# Reading a nanobody's grip on a Marinimicrobia endonuclease

A tryptophan stands out on this target. It sits on a helix among lysines, a glutamate and a valine, so a broad aromatic surface lies within a charged neighborhood. A strand and the chain's tail complete the site. The binder is a nanobody, and its loops must suit all three.

The target is an endonuclease from Candidatus Marinimicrobia, possibly one domain of it. No laboratory measurements lie behind this post: the structures and the binding effects alike are computational predictions.

Target sequence: MRDFQFMFTVYIIQSEEGYVYVGQTNDMDRRLREHNSGHSCWTKRGNNWVLLYQENYETRVGAVRRERYFKTGIGRKWIYEVVLKYGS

Starting nanobody: QVQLVESGGGLVQAGGSLRLSCAASRSISSLLAIGWYRQAPGKQRELVADIFKRGGTNYADSVKGRFTIARDNAKNTAYLQMNSLKPEDTAVYYCNAVQRGRVATMLWGQGTQVTVSS

Predicted starting complex, target first:
């Protein structure tokens, strides 16, 4: 079960309305369900959130740094160019 | 799954140049992005340069004007031209790519050592 070595996921989701959210979690399935059930403040205005991209990290420090990168100007450009333009 | 193999690393004097290569096992034109990160001992891995499927690029501020990323779709290879090298550029350089899928994911090469001596 080599795929279970990572404990932290940095992820990018998009709603059917086109809203985009970057987050990190140690349980992606639970977190996506929370977003889609309206139990998250930042994403409650969007519907039918779909996971578009994920990266896994062994440490919280690594995941936090990557999440912060995605919220910079360069990181937002990366999200647009890599994740959003191609959709799937 | 796409495999990435780096080459071109080595020992070089400050002010010198190296060209890193990243060969992909599949067509690089299908990758959403390909790029280079580096990690020096005791430091976290940091972005060096990205090139996107549509040709746009990003560079870390510390390498702008000195490093150039390019890709050659016919050879399935991405390149990082590193000029005016400094001792602080010493690191393991990793090629990476973003593979298309239901959920896009990032793939990494095994790394190549670059050592810049003063």
């Amino acid at each position: 079960m080599r795929d279970f070595q990572f404990m932290f996921t940095v992820y990018i989701i998009q709603s059917e309305e086109g809203y985009v959210y970057v987050g990190q979690t140690n349980d992606m399935d639970r977190r996506l369900r929370e977003h889609n059930s309206g139990h998250s403040c930042w994403t409650k205005r969007g519907n039918n959130w779909v996971l578009l991209y994920q990266e896994n990290y062994e440490t919280r420090v690594g995941a936090v740094r990557r999440e912060r990168y995605f919220k910079t100007g360069i990181g937002r450009k990366w999200i647009y160019e890599v994740v959003l333009k191609y959709g799937s | 799954q796409v495999q990435l193999v780096e080459s071109g690393g080595g020992l070089v004097q400050a002010g010198g140049s190296l060209r890193l290569s990243c060969a992909a096992s599949r067509s690089i034109s299908s990758l959403l992005a390909i790029g280079w990160y580096r990690q020096a001992p005791g430091k976290q891995r940091e972005l060096v340069a990205d090139i996107f499927k549509r040709g746009g690029t990003n560079y870390a501020d510390s390498v702008k004007g000195r490093f150039t990323i390019a890709r050659d779709n016919a050879k399935n290879t991405a390149y990082l031209q590193m000029n005016s090298l400094k001792p602080e550029d010493t690191a393991v350089y990793y090629c990476n790519a973003v593979q298309r899928g239901r959920v896009a994911t990032m793939l990494w090469g095994q790394g190549t050592q670059v050592t810049v001596s003063s």

Numbering runs sequentially along each chain, so it won't match standard antibody schemes. The tryptophan is the target's Trp78. In the starting model, the nanobody's Phe52 (CDR2), Val98 and Met106 (both CDR3) all lie against it. Each mutant below is made from the running best at that point.

## A33L/F52N/T105I

Problem: In the nanobody, Ala33 (CDR1) touches the target's Val82, and Phe52 covers Lys77, Trp78, Glu81 and Val82. Thr105 (CDR3) only grazes Tyr53 and Gln54. What happens if these become Leu, Asn and Ile?

Solution: The mutant is predicted to impair binding, so the starting design remains the running best. The new side chains have no reliable modelled placement. Swapping Phe52 for a small polar Asn may cost nonpolar contact with Trp78, though the three mutations can't be separated.

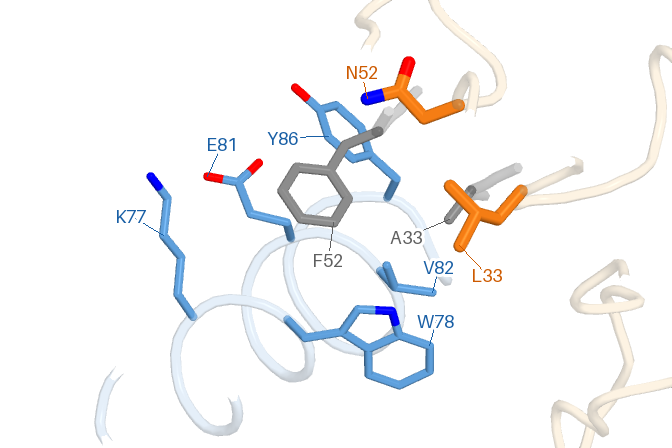
F52N and A33L up close, with old side chains in gray, new ones in orange and the target's Lys77, Trp78, Glu81, Val82 and Tyr86 in blue. The close-ups each come from a single predicted structure, whose polar contacts are dashed; the text counts only contacts that most of the models share.

## D50E/K53N/V103A

Problem: The nanobody's Asp50 (CDR2) brushes the target's Tyr69 and Trp78, Lys53 (CDR2) rests on Tyr86, and Val103 (CDR3) sits against Leu51 and Tyr53 on the strand. Can Glu, Asn and Ala take over?

Solution: This mutant is predicted to impair binding strongly, and the running best stands. None of the three new contacts can be read with confidence. Ala103 offers less nonpolar surface to the strand than Val, which may contribute.

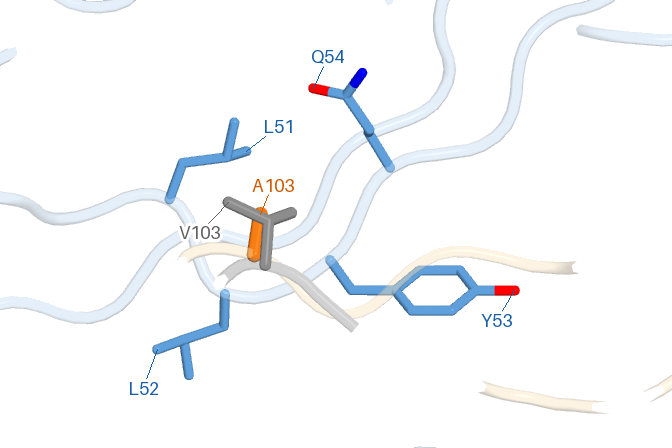
V103A beside the target's Leu51, Leu52, Tyr53 and Gln54.

## D50E

Problem: Here the same Asp50 mutation comes alone. Does one extra carbon in an acidic side chain matter near the target's Tyr69 and Trp78?

Solution: Predicted binding is about unchanged, and the running best is kept. Glu50 gains a hydrogen bond to Trp78, but hydrogen bonds elsewhere disappear: Tyr37 to the target's Arg66, and both Asn58 and the backbone of Thr57 to Lys77. Those losses may offset the gain.

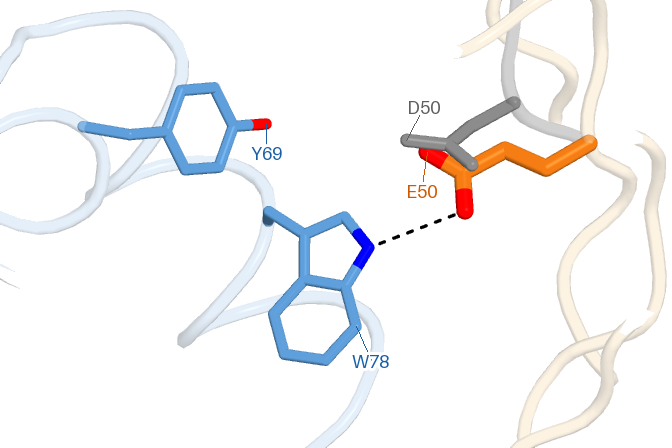
D50E beside the target's Tyr69 and Trp78.

## F52Y/R54N/V98E

Problem: Phe52 still covers the target's Lys77, Trp78, Glu81 and Val82. Arg54 (CDR2) touches Lys85 despite their like charges and hydrogen-bonds to Tyr86, while Val98 meets Tyr53, Trp78 and Val82. How do Tyr, Asn and Glu fare in their places?

Solution: The mutant is predicted to impair binding strongly, leaving the running best in place. The new contacts are too uncertain to describe. One plausible factor is Glu98, which puts a charge where Val met largely nonpolar surface.

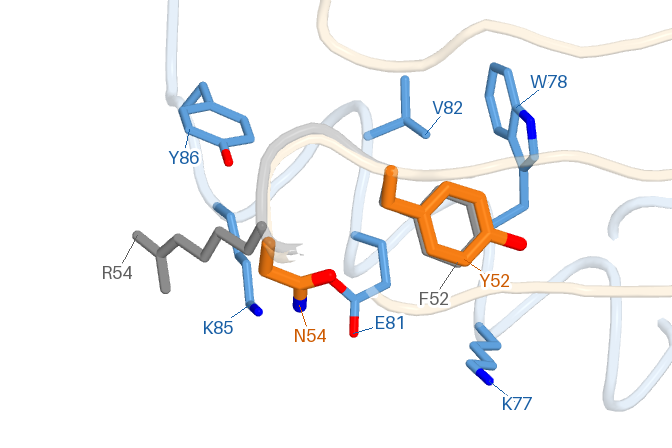
F52Y and R54N, with the mutant laid onto the earlier design's pose, near the target's Lys77, Trp78, Glu81, Val82, Lys85 and Tyr86.

## R100L

Problem: The nanobody's Arg100 (CDR3) lies against the target's Tyr86, near the end of the chain. Would an uncharged, nonpolar Leu serve as well?

Solution: The change is predicted to impair binding, and the running best doesn't move. Leu100 has no dependable modelled contact. It lacks the positive charge that Arg can set against an aromatic ring, a likely reason for the loss.

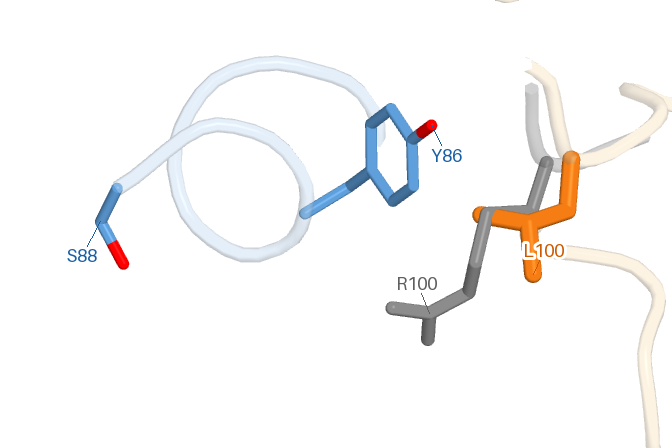
R100L beside the target's Tyr86 and Ser88.

## D50E/F52L/V98P

Problem: Asp50 brushes the target's Tyr69 and Trp78, Phe52 spans Lys77 to Val82, and Val98 touches Tyr53, Trp78 and Val82. What if they become Glu, Leu and Pro together?

Solution: This mutant is predicted to improve binding and becomes the running best. Glu50 now hydrogen-bonds to Tyr69 and lies against it. Leu52 reaches Ile74, Lys77, Trp78 and Glu81, while Pro98 keeps Trp78 and Val82. Leu's nonpolar side chain plausibly suits Ile74 and Trp78. D50E alone changed little, but the set doesn't show which mutation matters most.

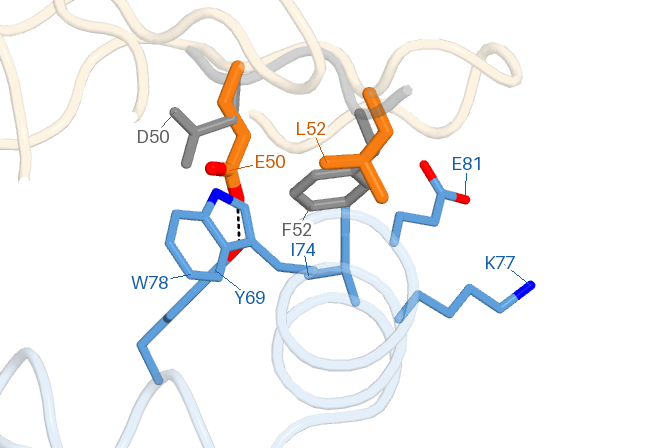
F52L and D50E, with the old binder laid onto the new pose, near the target's Tyr69, Ile74, Lys77, Trp78 and Glu81.

## M106T

Problem: In the running best, the nanobody's Met106 sits against the target's Glu55 and Trp78. Can the shorter, more polar Thr hold that place?

Solution: The swap is predicted to impair binding strongly, so Met106 stays. Thr106 has no trustworthy modelled contact. It probably gives Trp78 too little nonpolar surface.

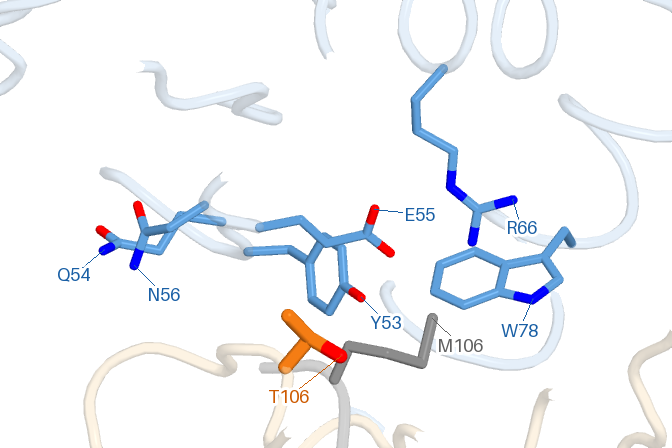
M106T near the target's Tyr53, Gln54, Glu55, Asn56, Arg66 and Trp78.

## G56F/P98I/R100V

Problem: Gly56 (CDR2) grazes the target's Ile74, Pro98 touches Trp78 and Val82, and Arg100 rests on Tyr86. Do Phe, Ile and Val make more of these positions?

Solution: The mutant is predicted to impair binding strongly, and the running best holds. Phe56 merely skims Glu81. Ile98 adds Tyr53 to its contacts, Val100 hardly meets Tyr86, and Glu50 trades its Tyr69 hydrogen bond for one to Trp78. Arg54 even gains a salt bridge with Glu81, so the contacts don't fully explain so large a drop. The weaker hold on Tyr86 may be part of it.

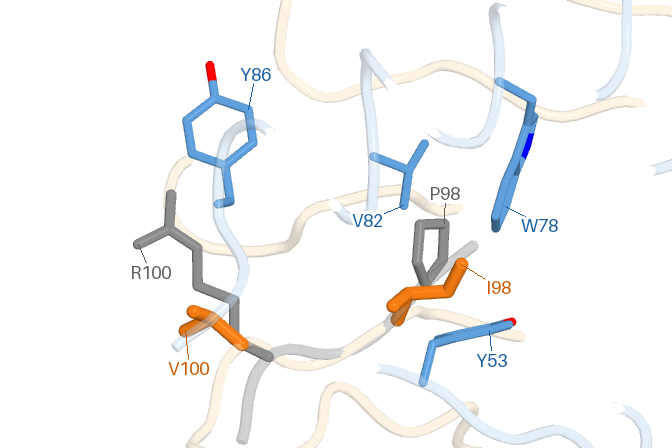
P98I and R100V near the target's Tyr53, Trp78, Val82 and Tyr86.

## L52R/R100L/V103L

Problem: The nanobody's Leu52 covers the target's Ile74, Lys77, Trp78 and Glu81, Arg100 touches Tyr86, and Val103 meets Leu51 and Tyr53. What do Arg, Leu and Leu do there?

Solution: Binding is predicted to be strongly impaired, and the running best carries on. The new side chains can't be placed reliably. Arg52 would bring positive charge close to Lys77, a likely source of repulsion, but its share of the loss is unknown.

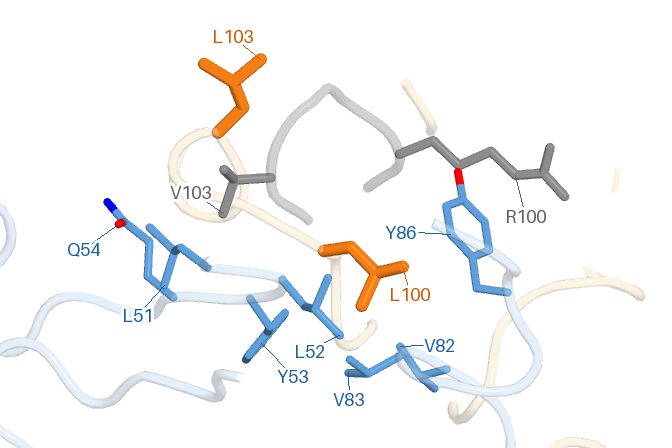
V103L and R100L, with the mutant laid onto the earlier design's pose, near the target's Leu51, Leu52, Tyr53, Gln54, Val82, Val83 and Tyr86.

## R54M/R100H/M106L

Problem: Arg54 now lies against the target's Glu81, still close to the like-charged Lys85. Arg100 touches Tyr86, and Met106 meets Glu55 and Trp78. Are Met, His and Leu workable substitutes?

Solution: Together they are predicted to impair binding strongly, and the running best survives. The model gives no clear contacts for any of them. Met54 can't offer Glu81 a positive charge, which may matter, but the mutant can't single it out.

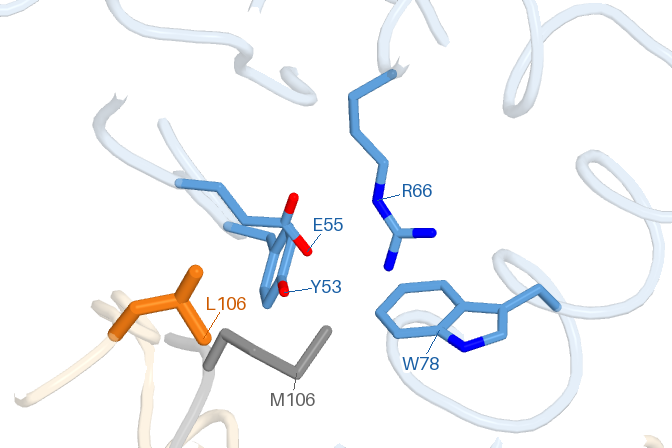
M106L near the target's Tyr53, Glu55, Arg66 and Trp78.

## M106K

Problem: Met106 touches both the acidic Glu55 and the aromatic Trp78 of the target. Could a Lys be drawn to the acid and still work?

Solution: It is predicted to impair binding strongly, and Met106 is retained. No contact for Lys106 can be trusted, not even one to Glu55. A charged side chain probably fits poorly where Met gave Trp78 a nonpolar neighbor.

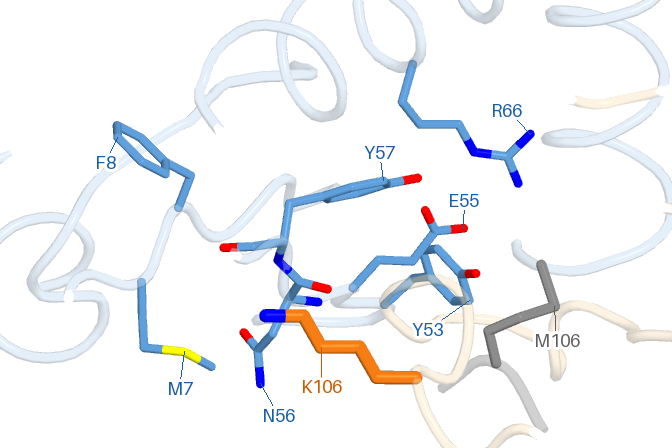
M106K, with the mutant laid onto the earlier design's pose, near the target's Met7, Phe8, Tyr53, Glu55, Asn56, Tyr57 and Arg66.

## R54P/T57I/V103P

Problem: Arg54 sits against the target's Glu81 and near Lys85, Thr57 (CDR2) skims Ile74, and Val103 touches Leu51 and Tyr53. What follows from Pro, Ile and Pro?

Solution: The mutant is predicted to improve binding and is the new running best. Pro103 spreads across Leu51, Leu52, Tyr53 and Gln54, and that wider contact may help. Pro54 has no lasting contact with the target, Ile57 still just skims Ile74, and the nanobody's Leu52 lets go of Ile74 and Glu81. The three contributions remain untangled.

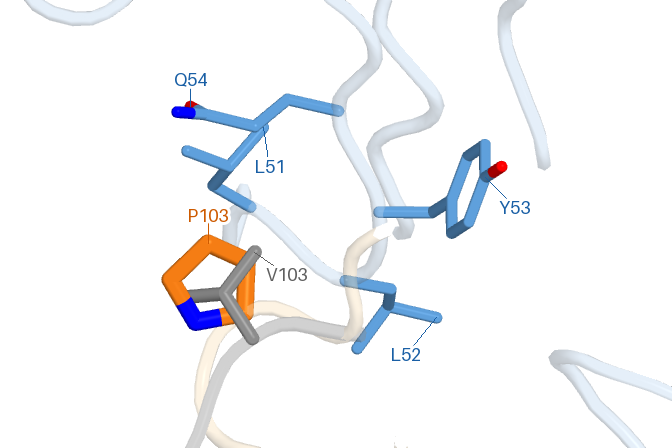
V103P beside the target's Leu51, Leu52, Tyr53 and Gln54.

## E50G

Problem: Glu50 hydrogen-bonds to the target's Tyr69 and lies against it. How much does the design depend on this side chain?

Solution: Removing it is predicted to impair binding strongly, so Glu50 remains in the running best. Gly50 has no confident contact, and with no side chain it can't replace the one Glu made to Tyr69. That is the likely reason.

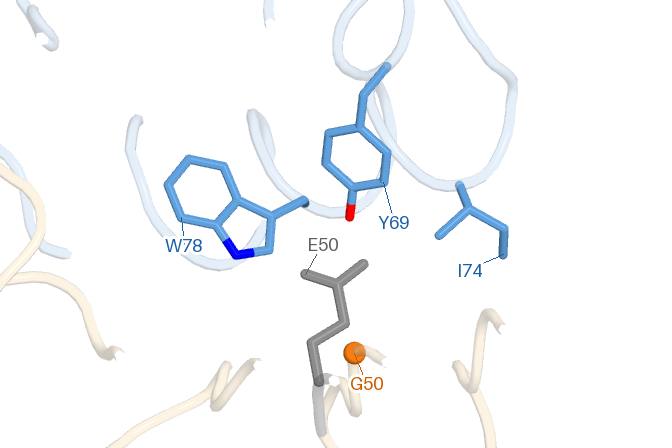
E50G near the target's Tyr69, Ile74 and Trp78.

## G56I

Problem: Gly56 now just grazes the target's Lys77. Is there room here for a branched, nonpolar side chain?

Solution: The mutation is predicted to improve binding, and it joins the running best. Ile56 lies against Lys77, probably using the carbon-rich part of that long side chain. Nearby, Leu52 regains Ile74 and Lys53 reaches Glu81, though it also nears the like-charged Lys85. Leu32 (CDR1) gives up Val82.

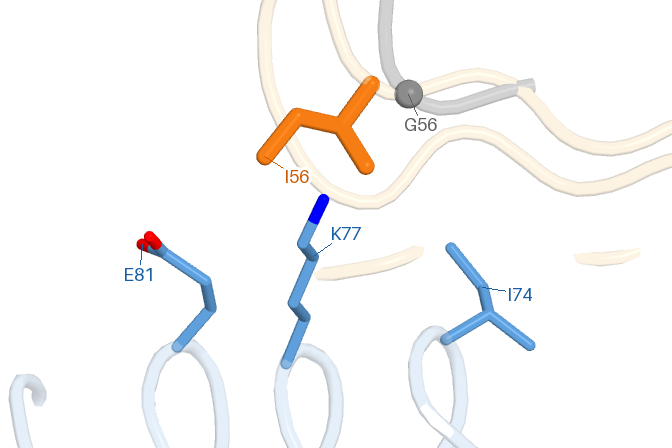
G56I near the target's Ile74, Lys77 and Glu81.

## G101R

Problem: The nanobody's Gly101 (CDR3) skims the target's Leu52 and Ser88. Might a long, charged Arg find a partner there?

Solution: It is predicted to impair binding, and the running best keeps Gly101. Arg101 makes no stable contact with the target, so its added bulk and charge seem to go unrewarded.

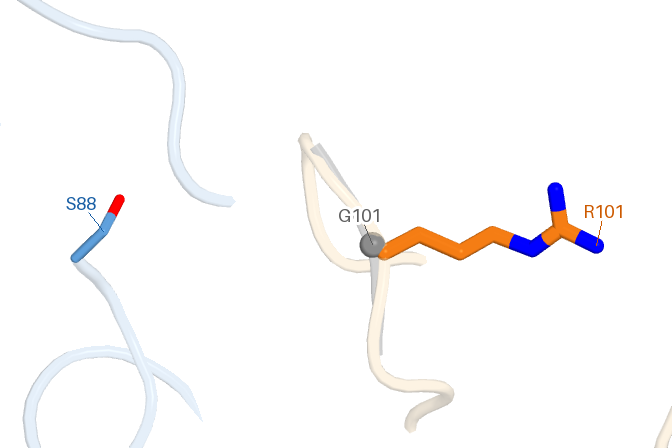
G101R beside the target's Ser88.

## E50Y/L52M/R102L

Problem: Glu50 holds the target's Tyr69, Leu52 covers Ile74, Lys77 and Trp78, and Arg102 (CDR3) brushes Ser88. Do Tyr, Met and Leu build a better surface?

Solution: The mutant is predicted to impair binding strongly, leaving the running best unchanged. Yet Tyr50 keeps the Tyr69 hydrogen bond and adds Ile74 and Trp78, Met52 trades Ile74 for Glu81, and Leu102 meets the target's Leu52. The contacts don't explain this result.

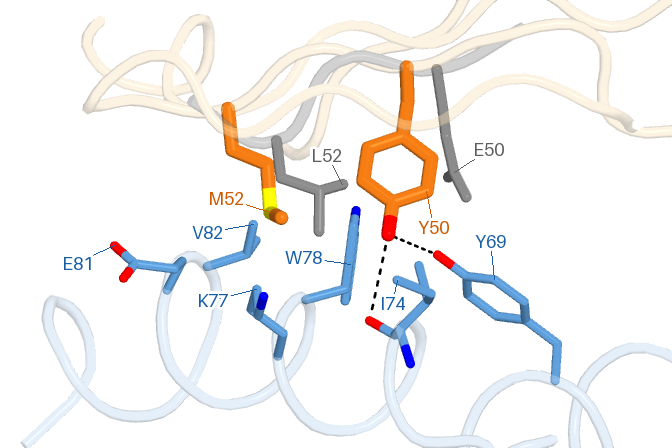
L52M and E50Y near the target's Tyr69, Ile74, Lys77, Trp78, Glu81 and Val82.

## T105L

Problem: Thr105 barely meets the target's Tyr53 and Gln54. Does a larger, nonpolar Leu turn that into a useful contact?

Solution: It is predicted to impair binding strongly, and Thr105 stays. Leu105 does settle against Gln54, but a nonpolar side chain on a polar one may be a poor match. The contact alone doesn't account for so large a loss.

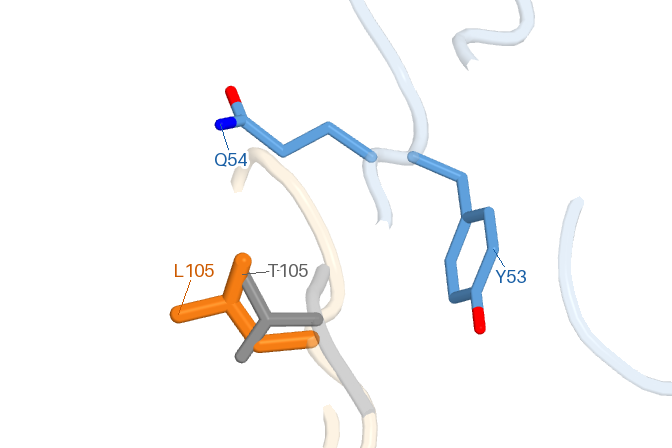
T105L beside the target's Tyr53 and Gln54.

## The final design

The overall best is the running best that arose with G56I. It carries D50E/F52L/R54P/G56I/T57I/V98P/V103P and is predicted to bind far better than the start.

Final nanobody: QVQLVESGGGLVQAGGSLRLSCAASRSISSLLAIGWYRQAPGKQRELVAEILKPGIINYADSVKGRFTIARDNAKNTAYLQMNSLKPEDTAVYYCNAPQRGRPATMLWGQGTQVTVSS

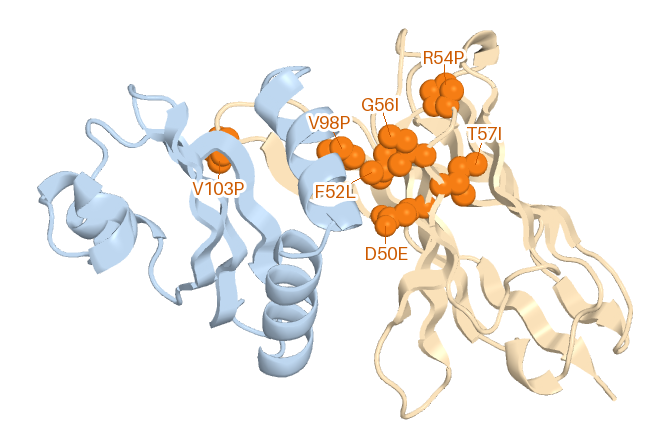
The whole final complex, with the target in pale blue, the binder in pale orange and the side chains that differ from the start as orange spheres.

## What this target wants from a binder

The predictions favor a mostly nonpolar surface against the target's helix, with a few polar contacts around it. At position 52, Leu sits well over Ile74, Lys77 and Trp78. Asn, Tyr, Arg and Met all appeared in losing mutants, but always with other mutations. Met106 has firmer support: Thr and Lys each failed alone, so a nonpolar side chain beside Trp78 looks important. Ile56 is also supported alone, resting on Lys77.

Position 50 favors an acid that can reach Tyr69. Glu and Asp scored alike in the starting design, but Gly was strongly unfavorable later. Arg100 deserves keeping near Tyr86, where its side chain hydrogen-bonds to the target's backbone in the final model; Leu alone was worse.

Along the strand, Pro103 makes broad contact with residues 51 to 54 of the target, and Pro98 meets Trp78 and Val82. Both arrived in groups, so their individual value is unproven. The same caution covers Pro54 and Ile57, which touch the target little or not at all.

The predictions advise against a charge beside Trp78 at position 106, a bulky Arg at 101 and a Leu at 105. More contact isn't always better, either: some mutants gained contacts and were still predicted to bind far worse.